# Nanobody edits against shikimate kinase: what does each change do?

Target, shikimate kinase from Acinetobacter: MIIHFIGPGGAGKTTTAIHLAQKIGVSYHDLDQCFLTAEGNISQYINKNSYSGYAIRNIQLYLKIRESLDPTRLNIIVCSSGFMTYQIDICPSYKKIRQEIESNPFTFLLIPSLEIESCTKEIIRRQLKRSYLDSSIEKEEKKIRSRFPIFIDFKCKKILTNDNPENIAEVIYTHLLDLIPLT
Starting binder, a 126-residue nanobody (VHH): DVQLVESGGGLVQAGGSLRVSCAASGRNARISAVGWFRQAPGKEREFVAAIRVVTGDTYYADSVKGRFTISRDSAKNTVYLQMNSLKPEDTAVYYCAAQVLSATRDVRDENNYDYWGQGTQVTVSS

Predicted complex (target, then binder):
Amino acid sequence: MIIHFIGPGGAGKTTTAIHLAQKIGVSYHDLDQCFLTAEGNISQYINKNSYSGYAIRNIQLYLKIRESLDPTRLNIIVCSSGFMTYQIDICPSYKKIRQEIESNPFTFLLIPSLEIESCTKEIIRRQLKRSYLDSSIEKEEKKIRSRFPIFIDFKCKKILTNDNPENIAEVIYTHLLDLIPLT
Amino acid sequence: DVQLVESGGGLVQAGGSLRVSCAASGRNARISAVGWFRQAPGKEREFVAAIRVVTGDTYYADSVKGRFTISRDSAKNTVYLQMNSLKPEDTAVYYCAAQVLSATRDVRDENNYDYWGQGTQVTVSS
Repeated sequence: MIIHFIGPGGAGKTTTAIHLAQKIGVSYHDLDQCFLTAEGNISQYINKNSYSGYAIRNIQLYLKIRESLDPTRLNIIVCSSGFMTYQIDICPSYKKIRQEIESNPFTFLLIPSLEIESCTKEIIRRQLKRSYLDSSIEKEEKKIRSRFPIFIDFKCKKILTNDNPENIAEVIYTHLLDLIPLT
Repeated sequence: DVQLVESGGGLVQAGGSLRVSCAASGRNARISAVGWFRQAPGKEREFVAAIRVVTGDTYYADSVKGRFTISRDSAKNTVYLQMNSLKPEDTAVYYCAAQVLSATRDVRDENNYDYWGQGTQVTVSS
């Protein structure tokens, strides 16, 4: 079984995954960390290989992680913020992977708000607290706005990240209990 | 309100096998773990085995490791305890118990269980 966290950058996916993994005693796998370990800095990789080259490599790394997991154990995969938003024809396998993740009952979209203006404002507010204040704010806002309709259209369970990560992890745990009930 | 009903107890010869079942029912139950405990006459109730529902992780008392297997059938909302290579000292009333909403409470500690069944007698003759 694989739990997938999808959603925009700054939505709290990694922090929530850490809390949930600790709470239930399972492993989590952060796709961005796996990319960093395998290929190095993501921005430098994109500059050298284009965004499409990065996306294709990131899909390959996702498949490698998924194939390495023990299917009898529960694991969490934290997807990169852009992973579910690539062009559908980016490579032959991507459409199927995206459909499998979207249809998986253990896939959770983490997002601060279901309204585009509130979501954008909150993600930018969170980024400012991390002291990233240069021209990347405008670029980040454009990225959030362009991806928002794609995320909202997914047919997976949506979790609002409007609380501390421990409470969000608790909410997700109650959904897991509902998905595999004894009653 | 959760109700737990044990079944499958009985009389069996030493070296034999028996399977006891715990059926759970109730509205809005979020059972997070199921445990089996046993009590022989004149003795304290003791931990036997447990399973965590979400992860499937299993736990066993040392006295039963390798002989007993706890498992779950989600289709029937039932937890089983398969008891093999039974010994006279396994003779006891076997209780099913459930934890609700907890991912972290110790499954071996009987005080961490919110609901209890009425028990089923297992008797192992020599």

Every structure and every outcome here is computed, not measured, so read each statement about binding as a prediction. Numbering runs sequentially along each chain shown.

The site on the target has three neighboring parts: a helix carrying Y173, L176, L177 and D178; the tail after it, I180 to T183; and K23 and I24 on another helix. It offers greasy surface, a few polar groups and one negative charge, D178.

In the starting model, the nanobody's CDR1 meets the helix and tail, with R30 forming a salt bridge to D178 and I31 resting on L182. In CDR2, V54 sits against Y173, L176 and L177. In CDR3, A103 touches K23, I24 and Y173. Framework residues R72, N77 and V79 hold the tail. This is the first template. Each mutant is compared with the current template and replaces it only if predicted to be better.

## R30Y

Position 30 lies in CDR1. What happens when its arginine becomes tyrosine, trading a positive charge for an aromatic ring?

Result: a large predicted loss, so the template stays. R30 packs against the target's L177 and pairs with D178. Y30 gets no dependable placement in the model, so its new contacts can't be read. A likely reason is charge: tyrosine can't replace the salt bridge to D178.

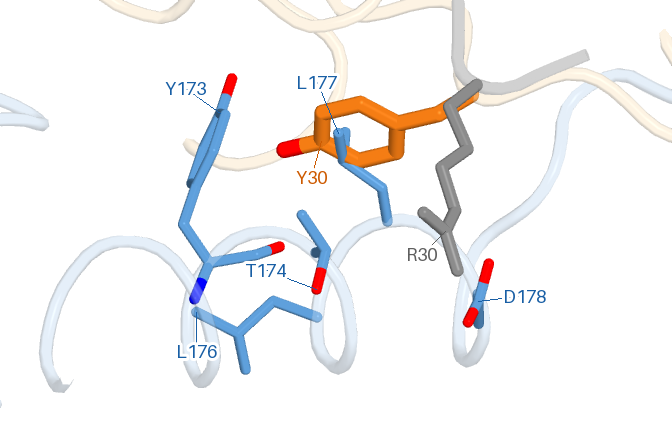
Close-up of R30Y laid onto the earlier pose, with the old side chain gray, the new one orange, and target residues Y173, T174, L176, L177 and D178 blue. Throughout, dashed lines are the polar contacts of just the one model drawn; a bond that most other predictions lack is treated as absent in the text.

## I31Y and V54L

This mutant changes two greasy positions, I31 in CDR1 and V54 in CDR2. Can the interface take a larger aromatic at one and a longer aliphatic at the other?

Result: the pair is predicted to bind much more weakly, and the template is kept. I31 covers L182, while V54 lies against Y173, L176 and L177. Neither replacement is placed reliably. Both are larger than what they replace, so crowding is plausible, but the pair doesn't show which edit does the harm.

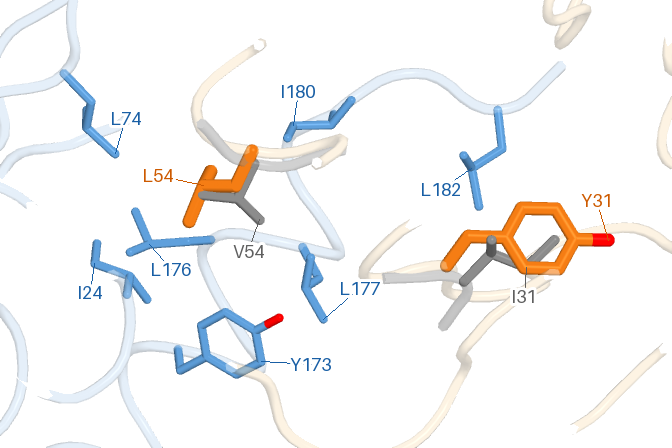
Close-up of I31Y and V54L, with target residues including Y173, L176, L177 and L182.

## T55S and D57N

Both edits are in CDR2 and both are small: T55S trims a methyl group, and D57N swaps a negative charge for a neutral amide. Does either matter?

Result: the mutant comes out ahead in the prediction and becomes the template. S55 still only grazes the target, near I24, V26 and L74. D57 has no lasting contact, whereas the N57 side chain hydrogen-bonds to the backbone of G25. Elsewhere, the backbone of L101 gains a hydrogen bond to Y173. The new bond at N57 may help, but the edits are not separated.

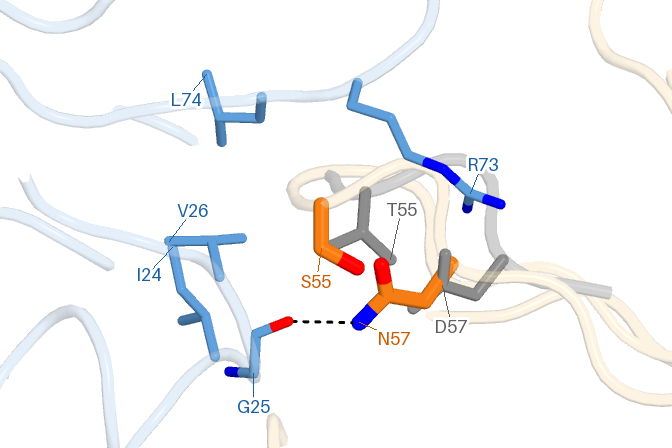
Close-up of T55S and D57N, with target residues I24, G25, V26, R73 and L74.

## A29P and R30S

Back in CDR1, A29 becomes proline and its neighbor R30 becomes serine. Can a short polar side chain do arginine's job?

Result: this mutant falls far behind in the prediction, and the template is unchanged. A29 has only a light contact with T183, but R30 holds the salt bridge to D178. The model places neither new residue with confidence. Serine has no charge to offer D178, which probably contributes; the share due to proline is unknown.

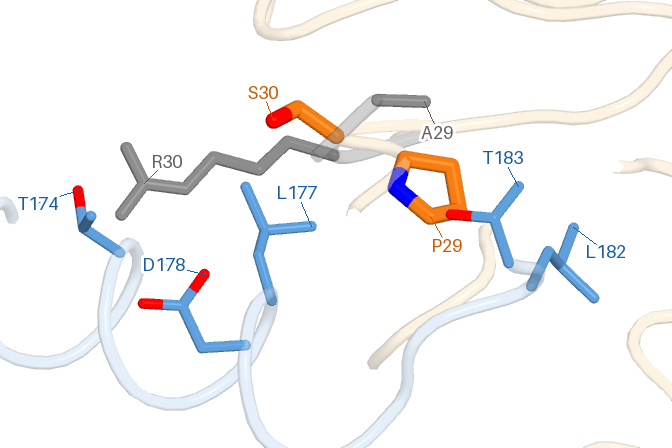
Close-up of A29P and R30S laid onto the earlier pose, with target residues T174, L177, D178, L182 and T183.

## L101N and R108Y

Two CDR3 positions change: L101 turns polar, and R108 gives up its charge for an aromatic ring. Does the interface notice?

Result: essentially no predicted change, so the template stays. Residue 101 keeps its hydrogen bond to Y173, and residue 108 has no lasting target contact before or after. The bond at 101 comes from the binder's backbone, which probably explains why it survives a new side chain.

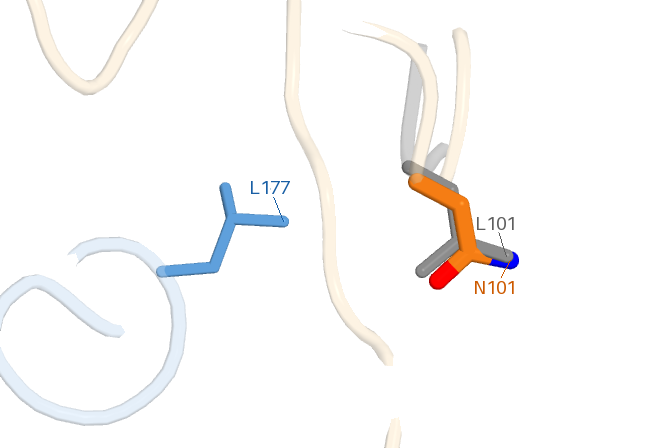
Close-up of L101N, with target residue L177.

## S55E

S55, in CDR2, becomes glutamate, which is longer and negatively charged. Is there a place for it?

Result: the edit is computed to be strongly unfavorable, and the template stands. S55 lightly touches I24, V26 and L74; E55 finds no trustworthy position. Those three neighbors are nonpolar, so a bulky charge is probably a poor match for them.

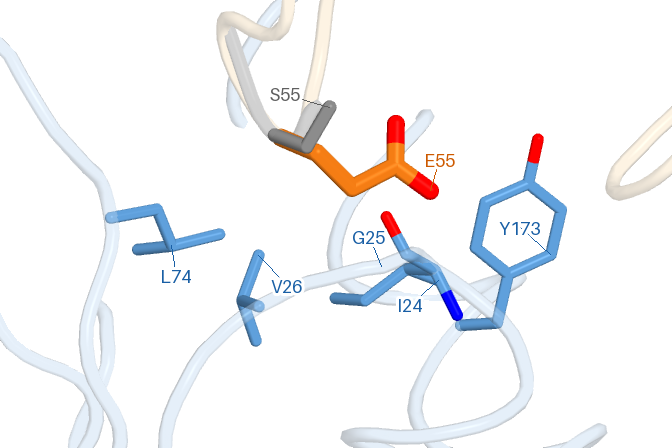
Close-up of S55E laid onto the earlier pose, with target residues I24, G25, V26, L74 and Y173.

## L101K

Position 101 is tried again, this time with a long, positively charged lysine in place of leucine. Does the charge make a difference?

Result: a predicted gain, and K101 enters the template. The listed contact is the same as before, a hydrogen bond from the backbone of residue 101 to Y173. The contacts therefore don't explain the improvement.

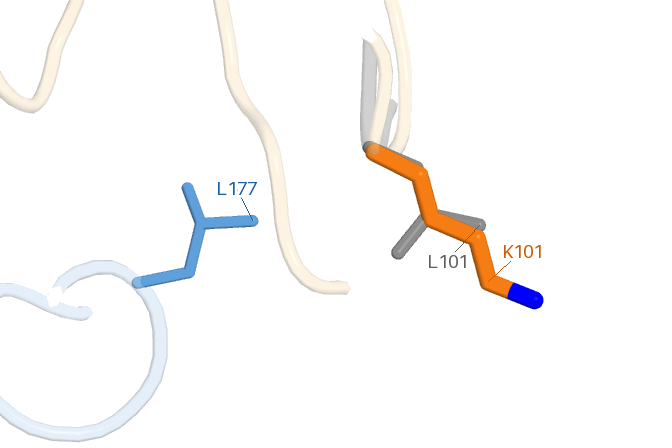
Close-up of L101K, with target residue L177.

## A103G and T104L

In CDR3, A103 loses its methyl group to become glycine, while T104 becomes the greasier leucine. How much can such small side chains matter?

Result: the mutant is predicted to bind far more weakly, leaving the template in place. A103 packs against K23 and Y173, and T104 just reaches K23. No reliable arrangement emerges for either replacement. Glycine has no side chain to fill alanine's place, a possible cause, though T104L may share the blame.

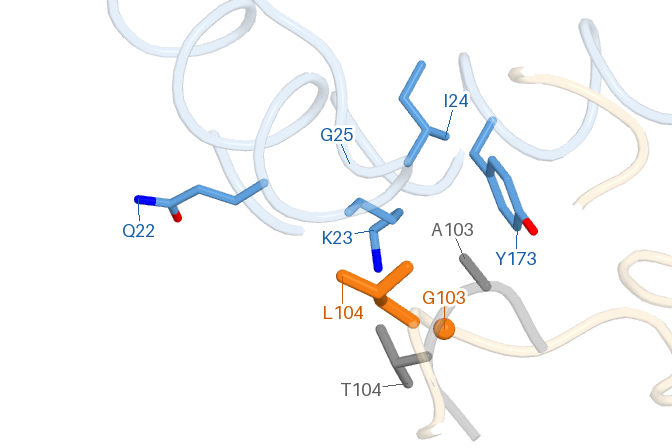
Close-up of A103G and T104L, with target residues Q22, K23, I24, G25 and Y173.

## A29V, R52K and D114N

Three edits arrive together: a slightly larger aliphatic in CDR1, a swap of one positive residue for another in CDR2, and the loss of a negative charge in CDR3. What do they add up to?

Result: this mutant is computed to be favorable and becomes the template. V29 touches T183 as lightly as A29 does, and positions 52 and 114 have no steady target contact in either version. The visible changes are in CDR1: the R27 backbone bonds to T183 in place of G26, N28 bonds to D178, and R30 also reaches T174. A modest shift of the loop could account for this, but no single edit earns the credit.

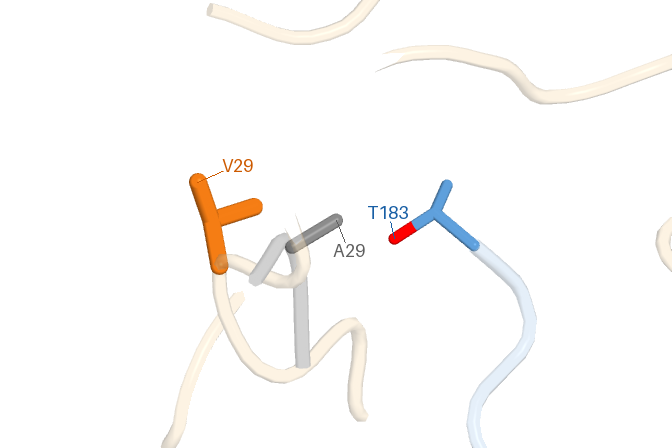
Close-up of A29V, with target residue T183.

## R27Y, R30K and V53I

Here R27 and R30 change in CDR1 and V53 in CDR2. Position 30 keeps a positive charge. Is charge enough?

Result: a predicted loss, and the template holds. K30 still pairs with D178 and packs on L177 but no longer touches T174. Y27 lacks the backbone bond to T183, which V29 now makes instead, and N28 loses D178. I53 gains a contact with L182, and T104 one with K23. Fewer polar links to D178 may matter more than the added greasy contact, though three edits are mixed here.

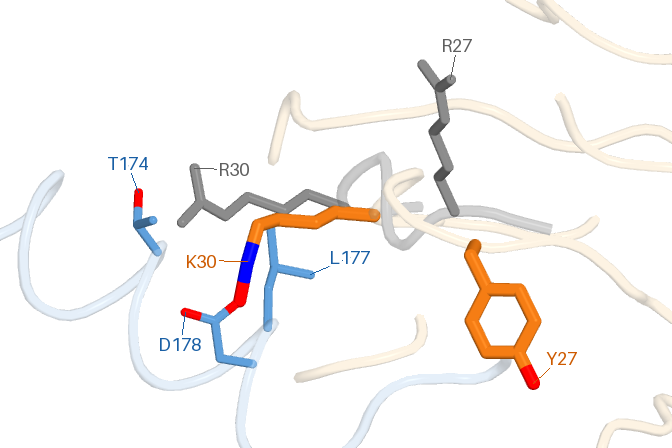
Close-up of R27Y and R30K, with target residues T174, L177 and D178.

## S55P

S55 becomes proline, a bulkier, nonpolar residue. Does more contact at this spot mean better binding?

Result: the prediction is a large loss, so S55 remains in the template. P55 actually packs more fully on I24, V26 and L74, and R30 and V53 pick up contacts with D178 and L177. But three hydrogen bonds vanish: R27 to T183, N28 to D178, and N57 to G25. Local greasy contact probably doesn't repay those losses.

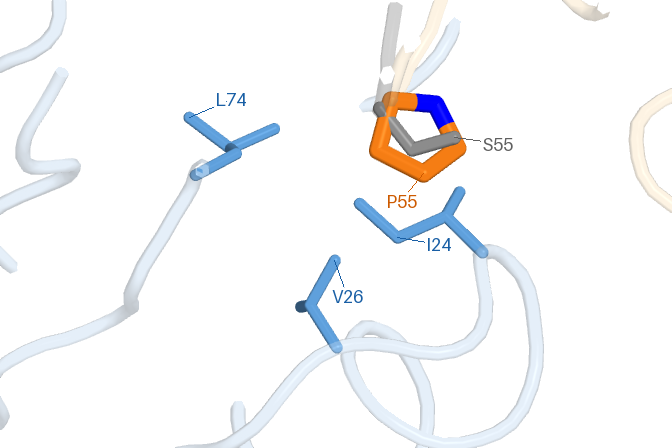
Close-up of S55P, with target residues I24, V26 and L74.

## N57K and K101Y

N57 in CDR2 becomes lysine, and K101 in CDR3 becomes tyrosine. Can either position carry a different large side chain?

Result: the mutant lands far behind in the prediction, and the template is retained. The N57 side chain bonds to the backbone of G25, and the backbone of K101 bonds to Y173. Both replacements lack a dependable pose. Lysine is larger and charged where asparagine is neutral, a possible problem, but the edits are not separated.

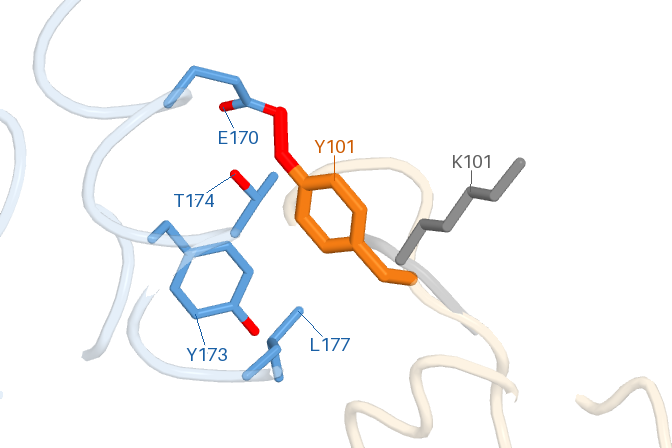
Close-up of K101Y, with target residues E170, Y173, T174 and L177.

## S102A

S102 in CDR3 becomes alanine, which removes one hydroxyl group. Can so small an edit register?

Result: it is predicted to bind much more weakly, and the template keeps its serine. Residue 102 brushes Y173 in both versions. The differences lie elsewhere: R27, N28 and K101 lose their hydrogen bonds to T183, D178 and Y173, while V54 gains contact with I180 and T104 with K23. Losing a polar group may unsettle the loop, but the direct contacts don't show how.

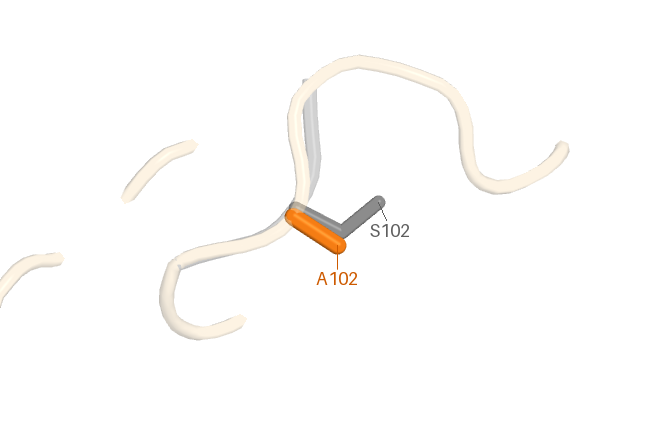
Close-up of S102A, with no target residue close enough to be drawn.

## R27S, R30Y and N57L

This mutant removes two positive charges from CDR1 and turns a polar CDR2 residue greasy. What remains of the polar network?

Result: a large predicted loss; the template is untouched. R27 bonds to T183 through its backbone, R30 pairs with D178 and packs on T174 and L177, and N57 bonds to the G25 backbone. The model is unsure where all three new residues go. Neither tyrosine nor leucine can supply the charge or amide it replaces, a reasonable partial explanation.

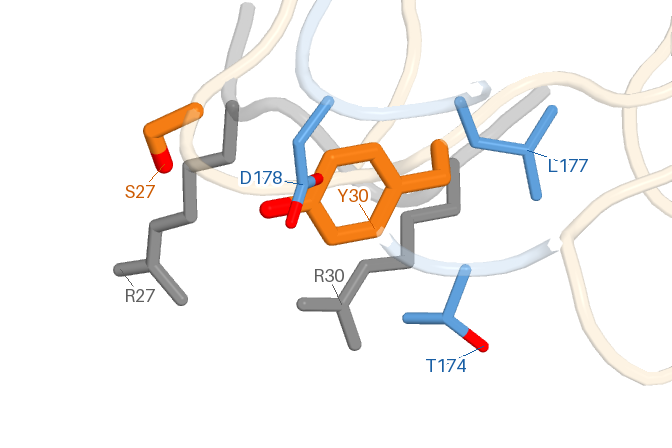
Close-up of R27S and R30Y laid onto the earlier pose, with target residues T174, L177 and D178.

## V54I

V54 in CDR2 becomes isoleucine, just one carbon larger and equally greasy. Is there room?

Result: the edit is computed to be highly unfavorable, and V54 stays in the template. Valine packs on Y173, L176 and L177; isoleucine has no settled pose. Since polarity barely changes, size is the likelier issue.

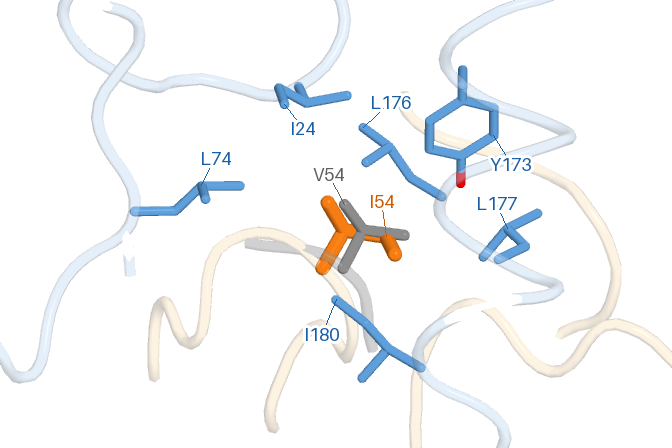
Close-up of V54I, with target residues including Y173, L176 and L177.

## R27K, N28S and V54P

Two CDR1 edits, R27K and N28S, join V54P in CDR2. Do milder changes in one loop go well with proline in the other?

Result: the trio is predicted to bind far more weakly, so the template remains. At stake are the R27 backbone bond to T183, the N28 bond to D178, and V54's packing on Y173, L176 and L177. None of the new residues is modelled securely, and the contributions can't be divided.

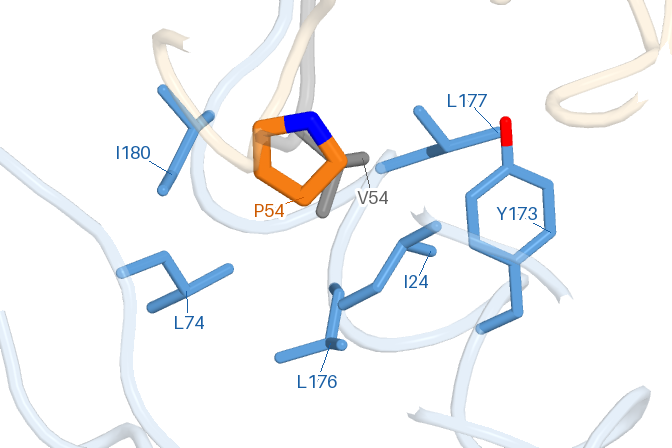
Close-up of V54P, with target residues including Y173, L176 and L177.

## R27L and S55L

R27 in CDR1 and S55 in CDR2 both become leucine. Does extra greasy surface help?

Result: the mutant trails the template by a wide margin in the prediction, and the template stands. R27 contributes its backbone bond to T183, and S55 a light touch on I24, V26 and L74. Neither leucine is positioned convincingly. Leucine is much bulkier than serine, which may be part of the trouble.

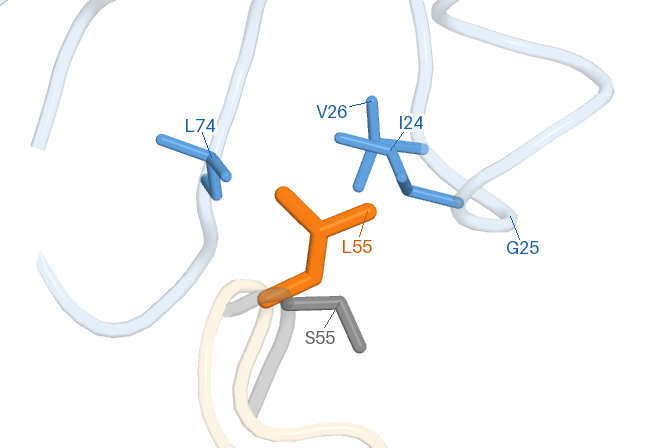
Close-up of S55L laid onto the earlier pose, with target residues I24, G25, V26 and L74.

## The best design

The best design is the template carrying A29V, R52K, T55S, D57N, L101K and D114N. Against the starting nanobody, it shows a large predicted gain.

Final binder: DVQLVESGGGLVQAGGSLRVSCAASGRNVRISAVGWFRQAPGKEREFVAAIKVVSGNTYYADSVKGRFTISRDSAKNTVYLQMNSLKPEDTAVYYCAAQVKSATRDVRDENNYNYWGQGTQVTVSS

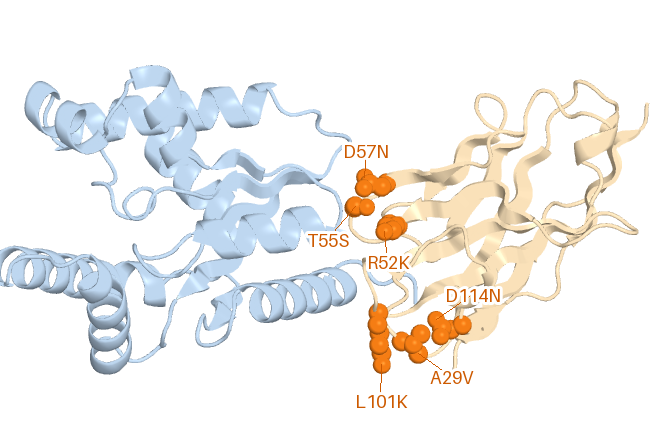
The whole final complex, with the target pale blue, the binder pale orange, and side chains that differ from the start shown as orange spheres.

## What this target wants from a binder

The predictions favor a positive charge facing D178. Arginine at position 30 is the best choice seen: tyrosine alone loses heavily, and lysine keeps the salt bridge but appears only in a losing group. N28 adds a polar link to D178.

Against Y173, L176 and L177, they favor a compact greasy side chain. Valine at 54 suits this; isoleucine alone fails, and leucine and proline fail in company. Position 55 favors small, polar serine over glutamate or proline, each tested alone, and probably over leucine.

Asparagine at 57 can bond to the G25 backbone, and it arrives with a gain; lysine and leucine there appear only in losing groups. In CDR3, lysine at 101 beats leucine for reasons the contacts don't reveal, serine at 102 is worth keeping, and alanine at 103 fits K23 and Y173.

I31, R72, N77 and V79 hold the tail around L182. The framework three are never varied, so their importance is inferred from contacts alone.

What to avoid, then, is losing the charge at 30, adding bulk at 54 or 55, and trading the hydrogen bonds to T183, D178 and G25 for a little more greasy contact.